# Designing a minibinder for a NERD domain

A phenylalanine juts from a helix beside an open strand edge, marking this site on a NERD domain-containing protein from Lysinibacillus. A 64-residue minibinder pairs its own strands with the target's there. All structures and binding effects here are computed, not measured, and may be mistaken.

Target sequence: MIIKPYKEASLTLGLRALAKRLDRKHPLFDQISKELLQAEAGEYGEKFIMKQLEKLSLVMKIYVLHNITLRYPLSFQIDIVVITPYEVILVECKNIRGNVELKNRPRQMIRTLETGERRIFHHPEVQLEEYVYNLKKFFN

Starting binder: MSSERYRVDEDGDVTFRGPRLSDFFIARIPLDDDDDDDDVHFDVIAFDQDNGDVYVVSRRRRPR

Modelled complex:
């Protein structure tokens, strides 16, 4: 059973419409096009994970919560929370394009674009650890 | 598991290659109230959008 149903992100719809209207030489065209590609990749990922959760629901009762915002002490958003009889599952979907490296020493995520541009991001596993810590505090 | 899209090295570092992978970071928190509440499992799943392949890299325990 899905308590908070999945909805296509309005950002993707807006980016698609904007990209259709922008002149290719507009100063923001490249940025908007990159953001659209990231949003579309996220849609494919979310469809995949929802399909897997439907399969899980055939063998046990689950509750699926989508885009849950918690405030404790700061506001944070969890993409998907699944409640099963045996465990709570947190899922974070990333929309990062390019070659992605997940390093352990130190824990960081490095994205390298086709242009050779590299950017360093916080490791998503660290984000999940923070979510787990905060959730455990809620249920003490 | 064979893939040009995904590799794990000896240190556990993971490389995903190409723009059409979806990455899922998963934490599983047991509800079992036995003795071991700290057994949180972290997984990384990559989905290859071009051919539908799924790659799973599992980790055992969370840091304290």
């Amino acid at each position: 059973m899905i308590i908070k149903p999945y909805k296509e992100a309005s950002l993707t719809l807006g980016l698609r419409a904007l990209a259709k209207r922008l002149d290719r030489k507009h100063p923001l065209f490249d940025q908007i096009s990159k953001e659209l590609l990231q949003a579309e990749a996220g849609e494919y990922g979310e469809k995949f994970i929802m399909k897997q959760l439907e399969k899980l629901s055939l063998v046990m009762k689950i509750y699926v919560l989508h885009n849950i915002t918690l405030r404790y002490p700061l506001s944070f958003q969890i993409d998907i929370v699944v409640i099963t009889p045996y465990e709570v599952i947190l899922v974070e979907c990333k929309n990062i394009r390019g070659n992605v490296e997940l390093k352990n020493r130190p824990r960081q995520m490095i994205r390298t674009l086709e242009t050779g541009e590299r950017r360093i991001f916080h490791h998503p596993e660290v984000q999940l650890e923070e979510y787990v810590y905060n959730l455990k505090k809620f249920f003490n | 598991m064979s893939s040009e899209r995904y590799r794990v090295d000896e240190d556990g570092d993971v490389t995903f290659r190409g723009p059409r992978l979806s990455d899922f970071f998963i934490a599983r928190i047991p509800l079992d109230d036995d003795d071991d509440d700290d057994d949180v499992h972290f997984d990384v799943i990559a989905f290859d959008q071009d051919n539908g392949d799924v790659y799973v890299v599992s980790r055992r325990r969370r840091p304290r």

Each round changes the current lead, which is at first the starting binder.

## The strand beside target L102

Q: Binder V14 shares backbone hydrogen bonds with target L102 and rests against it. Should I expect V14->I to boost binding?

A: Yes, a boost is predicted, and this becomes the current lead. I14 keeps those contacts, while binder L21 gains backbone pairing with target I96. Isoleucine probably helps by adding nonpolar bulk while keeping the beta-branched shape that strands favor.

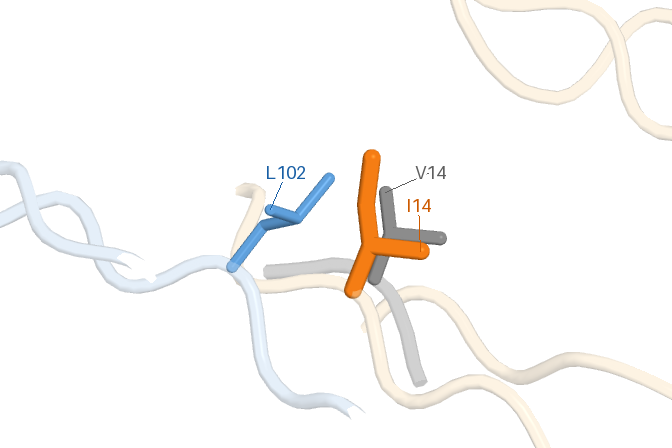
V14->I beside target L102, with the old side chain gray, the new one orange and target residues blue. Throughout, dashed lines are the polar contacts of just the one model drawn; the discussion ignores those that don't recur across predictions.

Q: Binder T15 grazes target V100 and E101, and binder V44 has no steady contact. How should T15->I/V44->A rank against the current lead?

A: Far below it in predicted binding. No reliable complex emerges, and such sparse original contacts do not explain why.

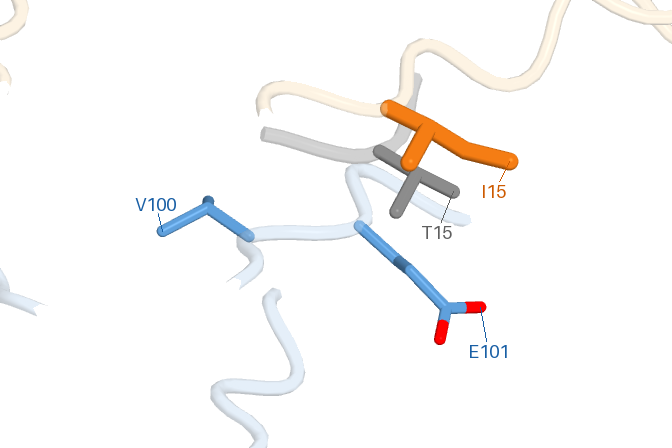
T15->I near target V100 and E101.

## The target's helix and neighboring strands

Q: Binder P63, in the tail, has no lasting hold on the target. Does P63->L weaken the interaction?

A: Yes, the modelled interaction weakens. L63 reaches target E129 and V132, but binder F16 loses target V100 and L102. The new tail contact may come at the cost of packing elsewhere.

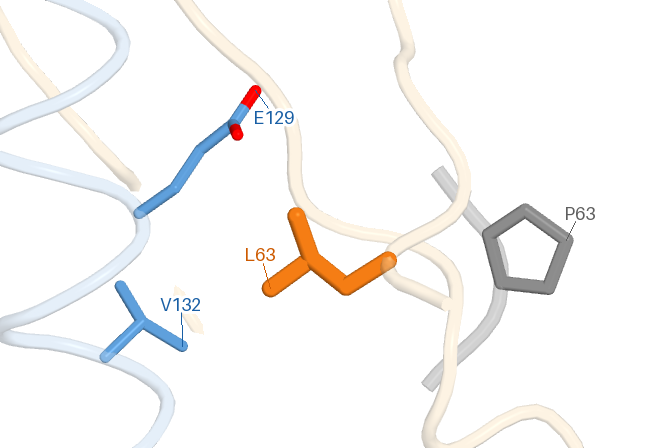
P63->L near target E129 and V132, with the old binder laid onto the new pose.

Q: Binder F25 pairs with target E92 and lies against K94, L102, P124 and L128; binder F42 covers target L128, E129 and V132. Could you tell me whether F25->Y/F42->V tends to improve or spoil binding?

A: It tends to spoil predicted binding. Y25 keeps the same partners, whereas V42 touches target E125 and L128 but leaves E129 and V132. Either a poorly accommodated hydroxyl or reduced helix coverage could be responsible.

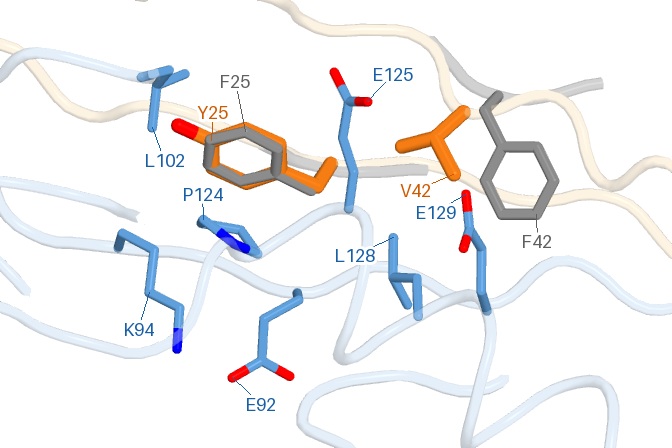
F25->Y/F42->V among target E92, K94, L102, P124, E125, L128 and E129.

## The loops around target N104 and G98

Q: Binder D11 hydrogen-bonds through its backbone to target N104, and binder I14 sits against target L102. What does D11->G/I14->T do to binding?

A: Decline, and the predicted drop is large. Both positions keep their contacts, though binder F25 loses target L128. Threonine may be too polar beside a leucine, or glycine may loosen the loop.

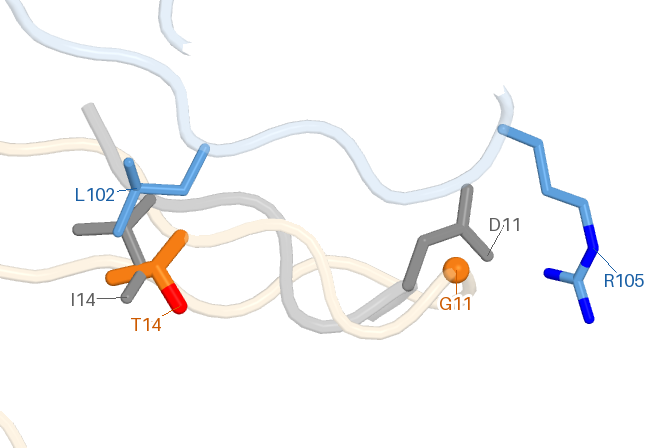
I14->T/D11->G near target L102 and R105.

Q: Binder T15 skims target V100 and E101, as binder P19 does target I96 and G98. Should I expect T15->V/P19->R to boost binding?

A: No, expect a decline. V15 meets target E101 and R19 forms a salt bridge with target E114, but binder G18 loses its hydrogen bond to target N99, and binder R60 its bridge to target E129. Those losses may outweigh the gains.

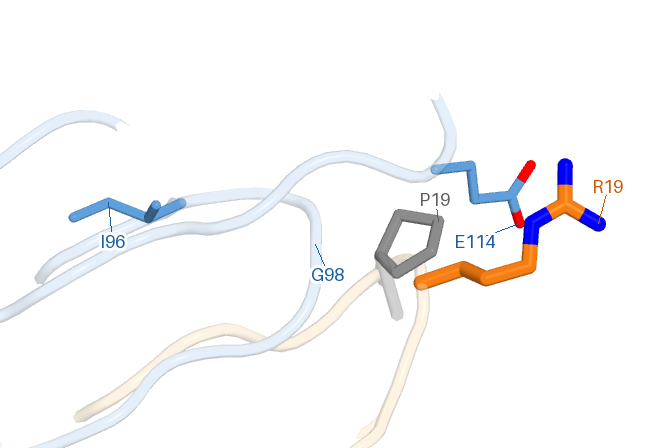
P19->R near target I96, G98 and E114.

## The flanks of the paired sheet

Q: Binder D13 forms a salt bridge with target K103 and hydrogen bonds with N104. Binder I29 pairs with target V88 and nestles against L90 and V132. Where should D13->K/I29->P rank?

A: Far below the current lead in predicted binding, with no dependable pose. Either change is a plausible cause: lysine brings a like charge toward target K103, and proline lacks the amide hydrogen used in strand pairing.

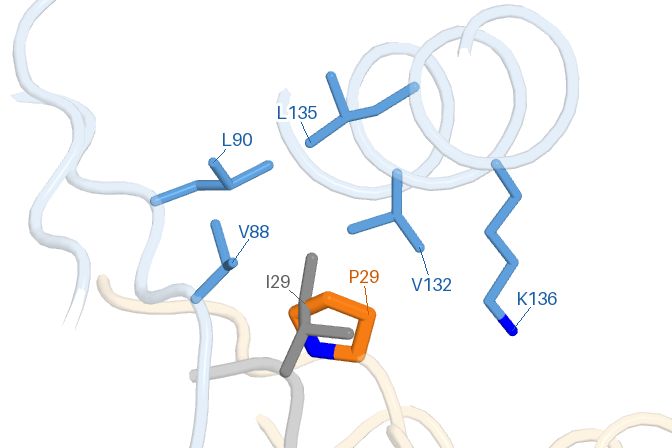
I29->P near target V88, L90 and V132.

Q: Binder R20 only brushes target I96, while binder I29 contacts target V88, L90 and V132. Does R20->M/I29->L weaken the interaction?

A: No, the computed interaction is essentially unaffected, and the current lead stays. M20 remains peripheral. L29 preserves the pairing and packing and also leans on target V88, suggesting that either aliphatic shape fits.

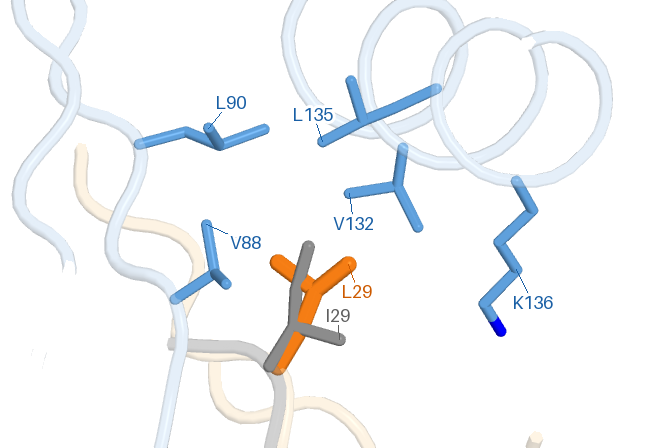
L29 replacing I29 beside target V88, L90 and V132.

Q: Binder I14 pairs with and covers target L102, and binder P19 lightly touches target I96 and G98. Does I14->E/P19->I tend to improve or spoil binding?

A: It is predicted to spoil it badly, leaving no convincing complex. Placing a carboxylate against leucine is probably costly, although the loop change may contribute.

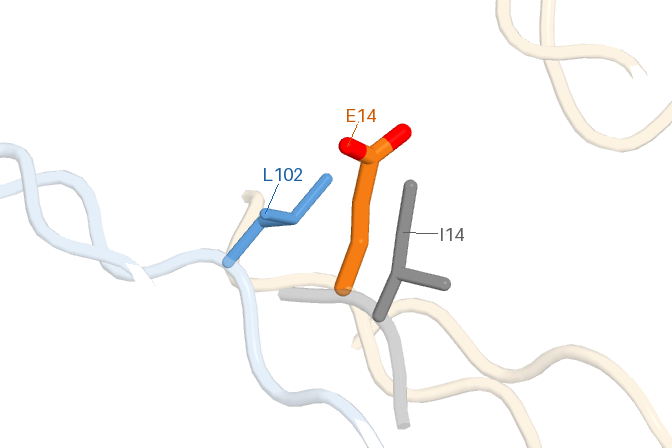
I14->E beside target L102.

## The patch at target F48 and the strand ends

Q: Binder F24 fills a patch formed by target G45, F48, I49, V91 and C93. Binder R60 bridges to target E125 and E129, close to the like-charged R107. What is the effect of F24->I/R60->Q?

A: None, as far as predicted binding goes, so the current lead stands. I24 retains target F48, I49 and C93, while Q60 has no steady partner. A smaller hydrophobic residue seems adequate, and the salt bridges appear dispensable in this pairing.

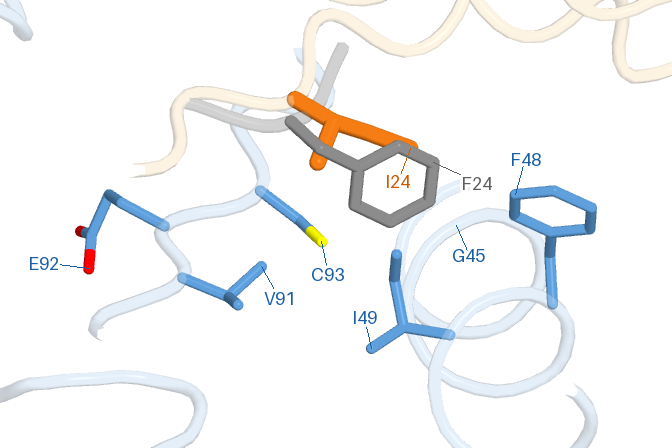
F24->I against target G45, F48, I49, V91 and C93.

Q: Binder L31 pairs with target Y86 and rests on Y86 and E87; binder V44 has no regular partner. Should I expect L31->A/V44->A to boost binding?

A: No, a decline is expected. A31 stays paired but loses target E87, and A44 just grazes target L102. Binder F16 also leaves target V100 and L102 uncovered. Trimming these side chains may remove support from the sheet.

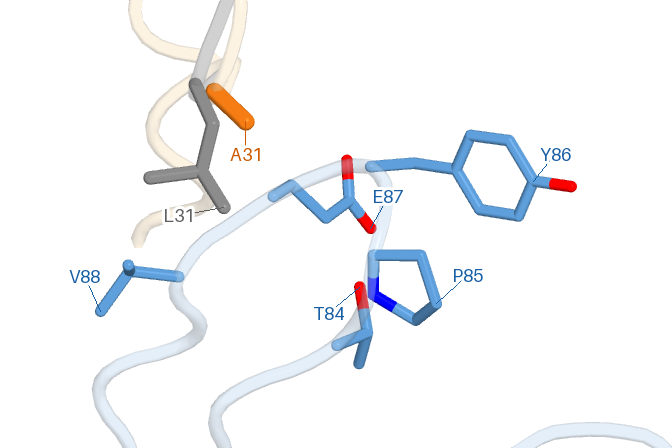
L31->A near target Y86, E87 and V88.

Q: Binder F16 pairs with target V100 and covers I96, V100 and L102. Binder S22 hydrogen-bonds to target N95. How should F16->M/S22->Q rank?

A: Level with the current lead in predicted binding, so neither change is kept. M16 holds target V100 and L102 but not I96, and binder L21 loses its pairing with I96. Q22 touches target G45 and N95 and hydrogen-bonds to the K94 backbone. Gains and losses may cancel.

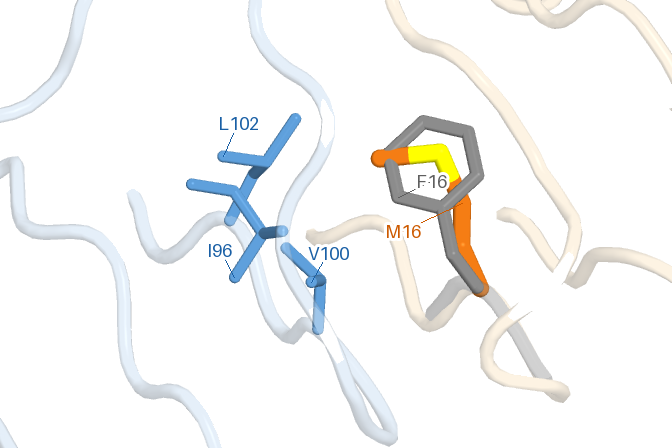
F16->M beside target I96, V100 and L102.

## The nonpolar surface along the sheet

Q: Binder F25 spans target K94, L102, P124 and L128, and binder L31 lies on target Y86 and E87. Does F25->S/L31->A weaken the interaction?

A: Yes, it is predicted to. Backbone pairing survives and A31 keeps its partners, but S25 packs only against target P124. Serine is probably too small for this broad surface, though both variants carrying A31 have now fared worse.

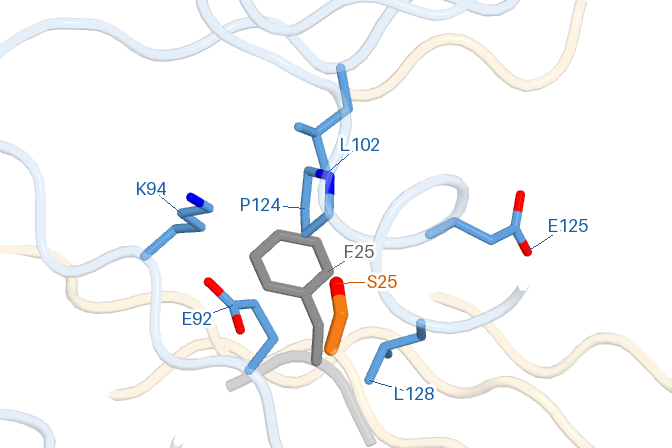
F25->S among target E92, K94, L102, P124 and L128.

Q: Binder I14 rests on target L102, and binder F16 on target I96, V100 and L102. Would you say I14->L/F16->I tends to improve or spoil binding?

A: It tends to spoil it in the prediction. L14 keeps its contacts, but I16 retains only backbone pairing with target V100. Isoleucine may lack the reach of phenylalanine or methionine, and leucine's lower strand preference could also matter.

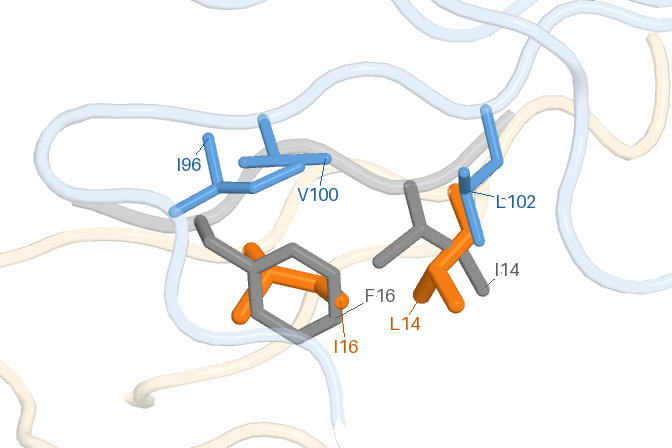
F16->I/I14->L near target I96, V100 and L102.

Q: Binder F24 occupies the patch around target F48, and binder R28 lies along target E87 and I89, forming a salt bridge with E87. What follows from F24->Q/R28->P?

A: Decline, and a steep one is predicted, with no trustworthy pose. Glutamine would put a polar amide in a greasy patch, while proline could distort the strand. This round cannot separate the two.

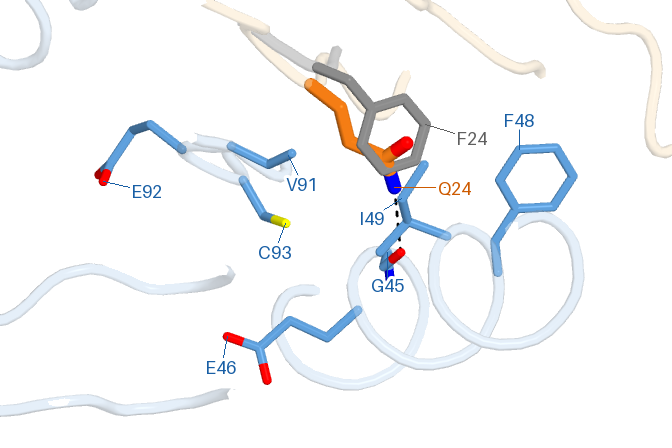
F24->Q near target F48, I49, V91 and C93.

## Around target V100

Q: Binder P19 hardly reaches target I96 and G98. Binder D23 pairs with target K94 and touches I96. Should I expect P19->K/D23->I to boost binding?

A: Yes, a boost is predicted, and both changes enter the current lead. K19 gains backbone pairing with target G98 and a salt bridge to E114. I23 stays paired and settles on target V100, although binder F16 loses its packing. Extra pairing and a nonpolar partner for V100 are plausible reasons. The bridge is a weaker explanation, since R19 made it in a poorer variant.

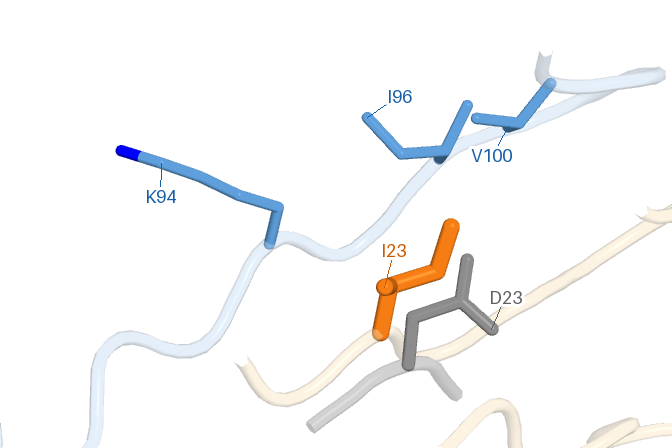
D23->I near target K94, I96 and V100.

Q: Binder F16 now contacts target V100 only through the backbone, and binder F47 lies against target Y44 and F48. How should F16->M/F47->L rank?

A: Above the current lead in predicted binding, and both changes are kept. M16 restores packing on target V100 and L102, and L47 keeps target Y44 and F48. Binder R60 regains bridges to target E125 and E129, while binder K19 loses target E114. Flexible methionine may fit better beside binder I23, but its earlier round came out level, so L47 could share the credit.

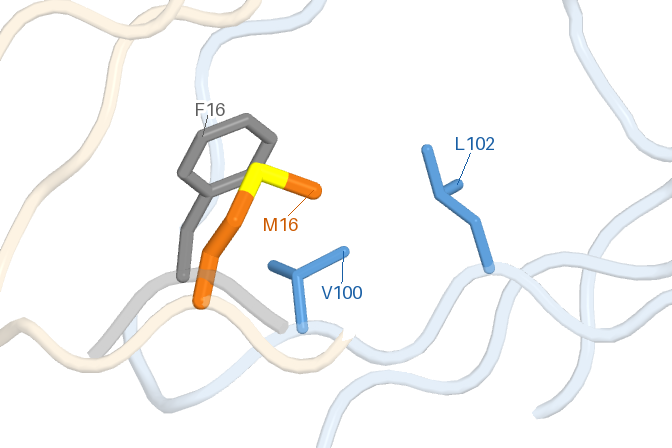
F16->M beside target V100 and L102.

## The whole interface

The best design carries V14->I/F16->M/P19->K/D23->I/F47->L. Its modelled interface is confident, and its predicted binding is far better than the starting binder's.

Final binder: MSSERYRVDEDGDITMRGKRLSIFFIARIPLDDDDDDDDVHFDVIALDQDNGDVYVVSRRRRPR

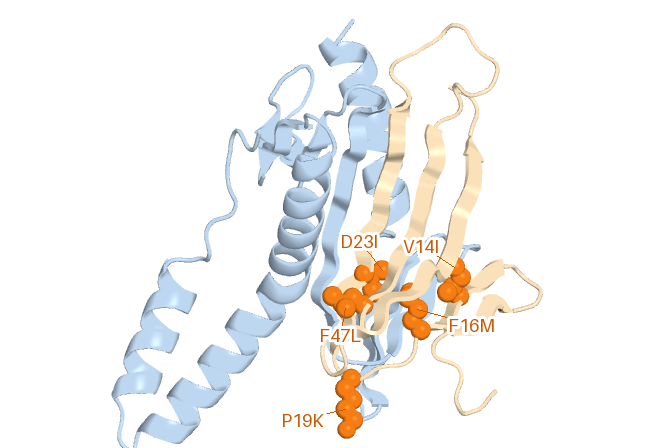
The final complex, with the target pale blue, the binder pale orange and side chains that differ from the start as orange spheres.

## What this target wants

The predictions favor continuous backbone pairing from target Y86 to L102, supplied by binder positions 14, 16, 19, 21, 23, 25, 27, 29 and 31, with nonpolar side chains alongside.

Around target V100 and L102, they favor binder I14, the long, flexible M16 and I23. The target F48 patch accepts phenylalanine or isoleucine at binder 24, with leucine nearby at 47. Toward the target helix bearing L128 and V132, they favor phenylalanine at binder 25 and 42 and isoleucine or leucine at 29. Binder L31 covers target Y86, and acidic binder D13 complements target K103.

The predictions argue against proline within the paired strands, polar residues at binder 14, 24 or 25, shrinking 31, 42 or 44, and chasing extra contacts at 15 or 63. Most of these warnings come from paired changes, so blame for any single substitution remains an inference.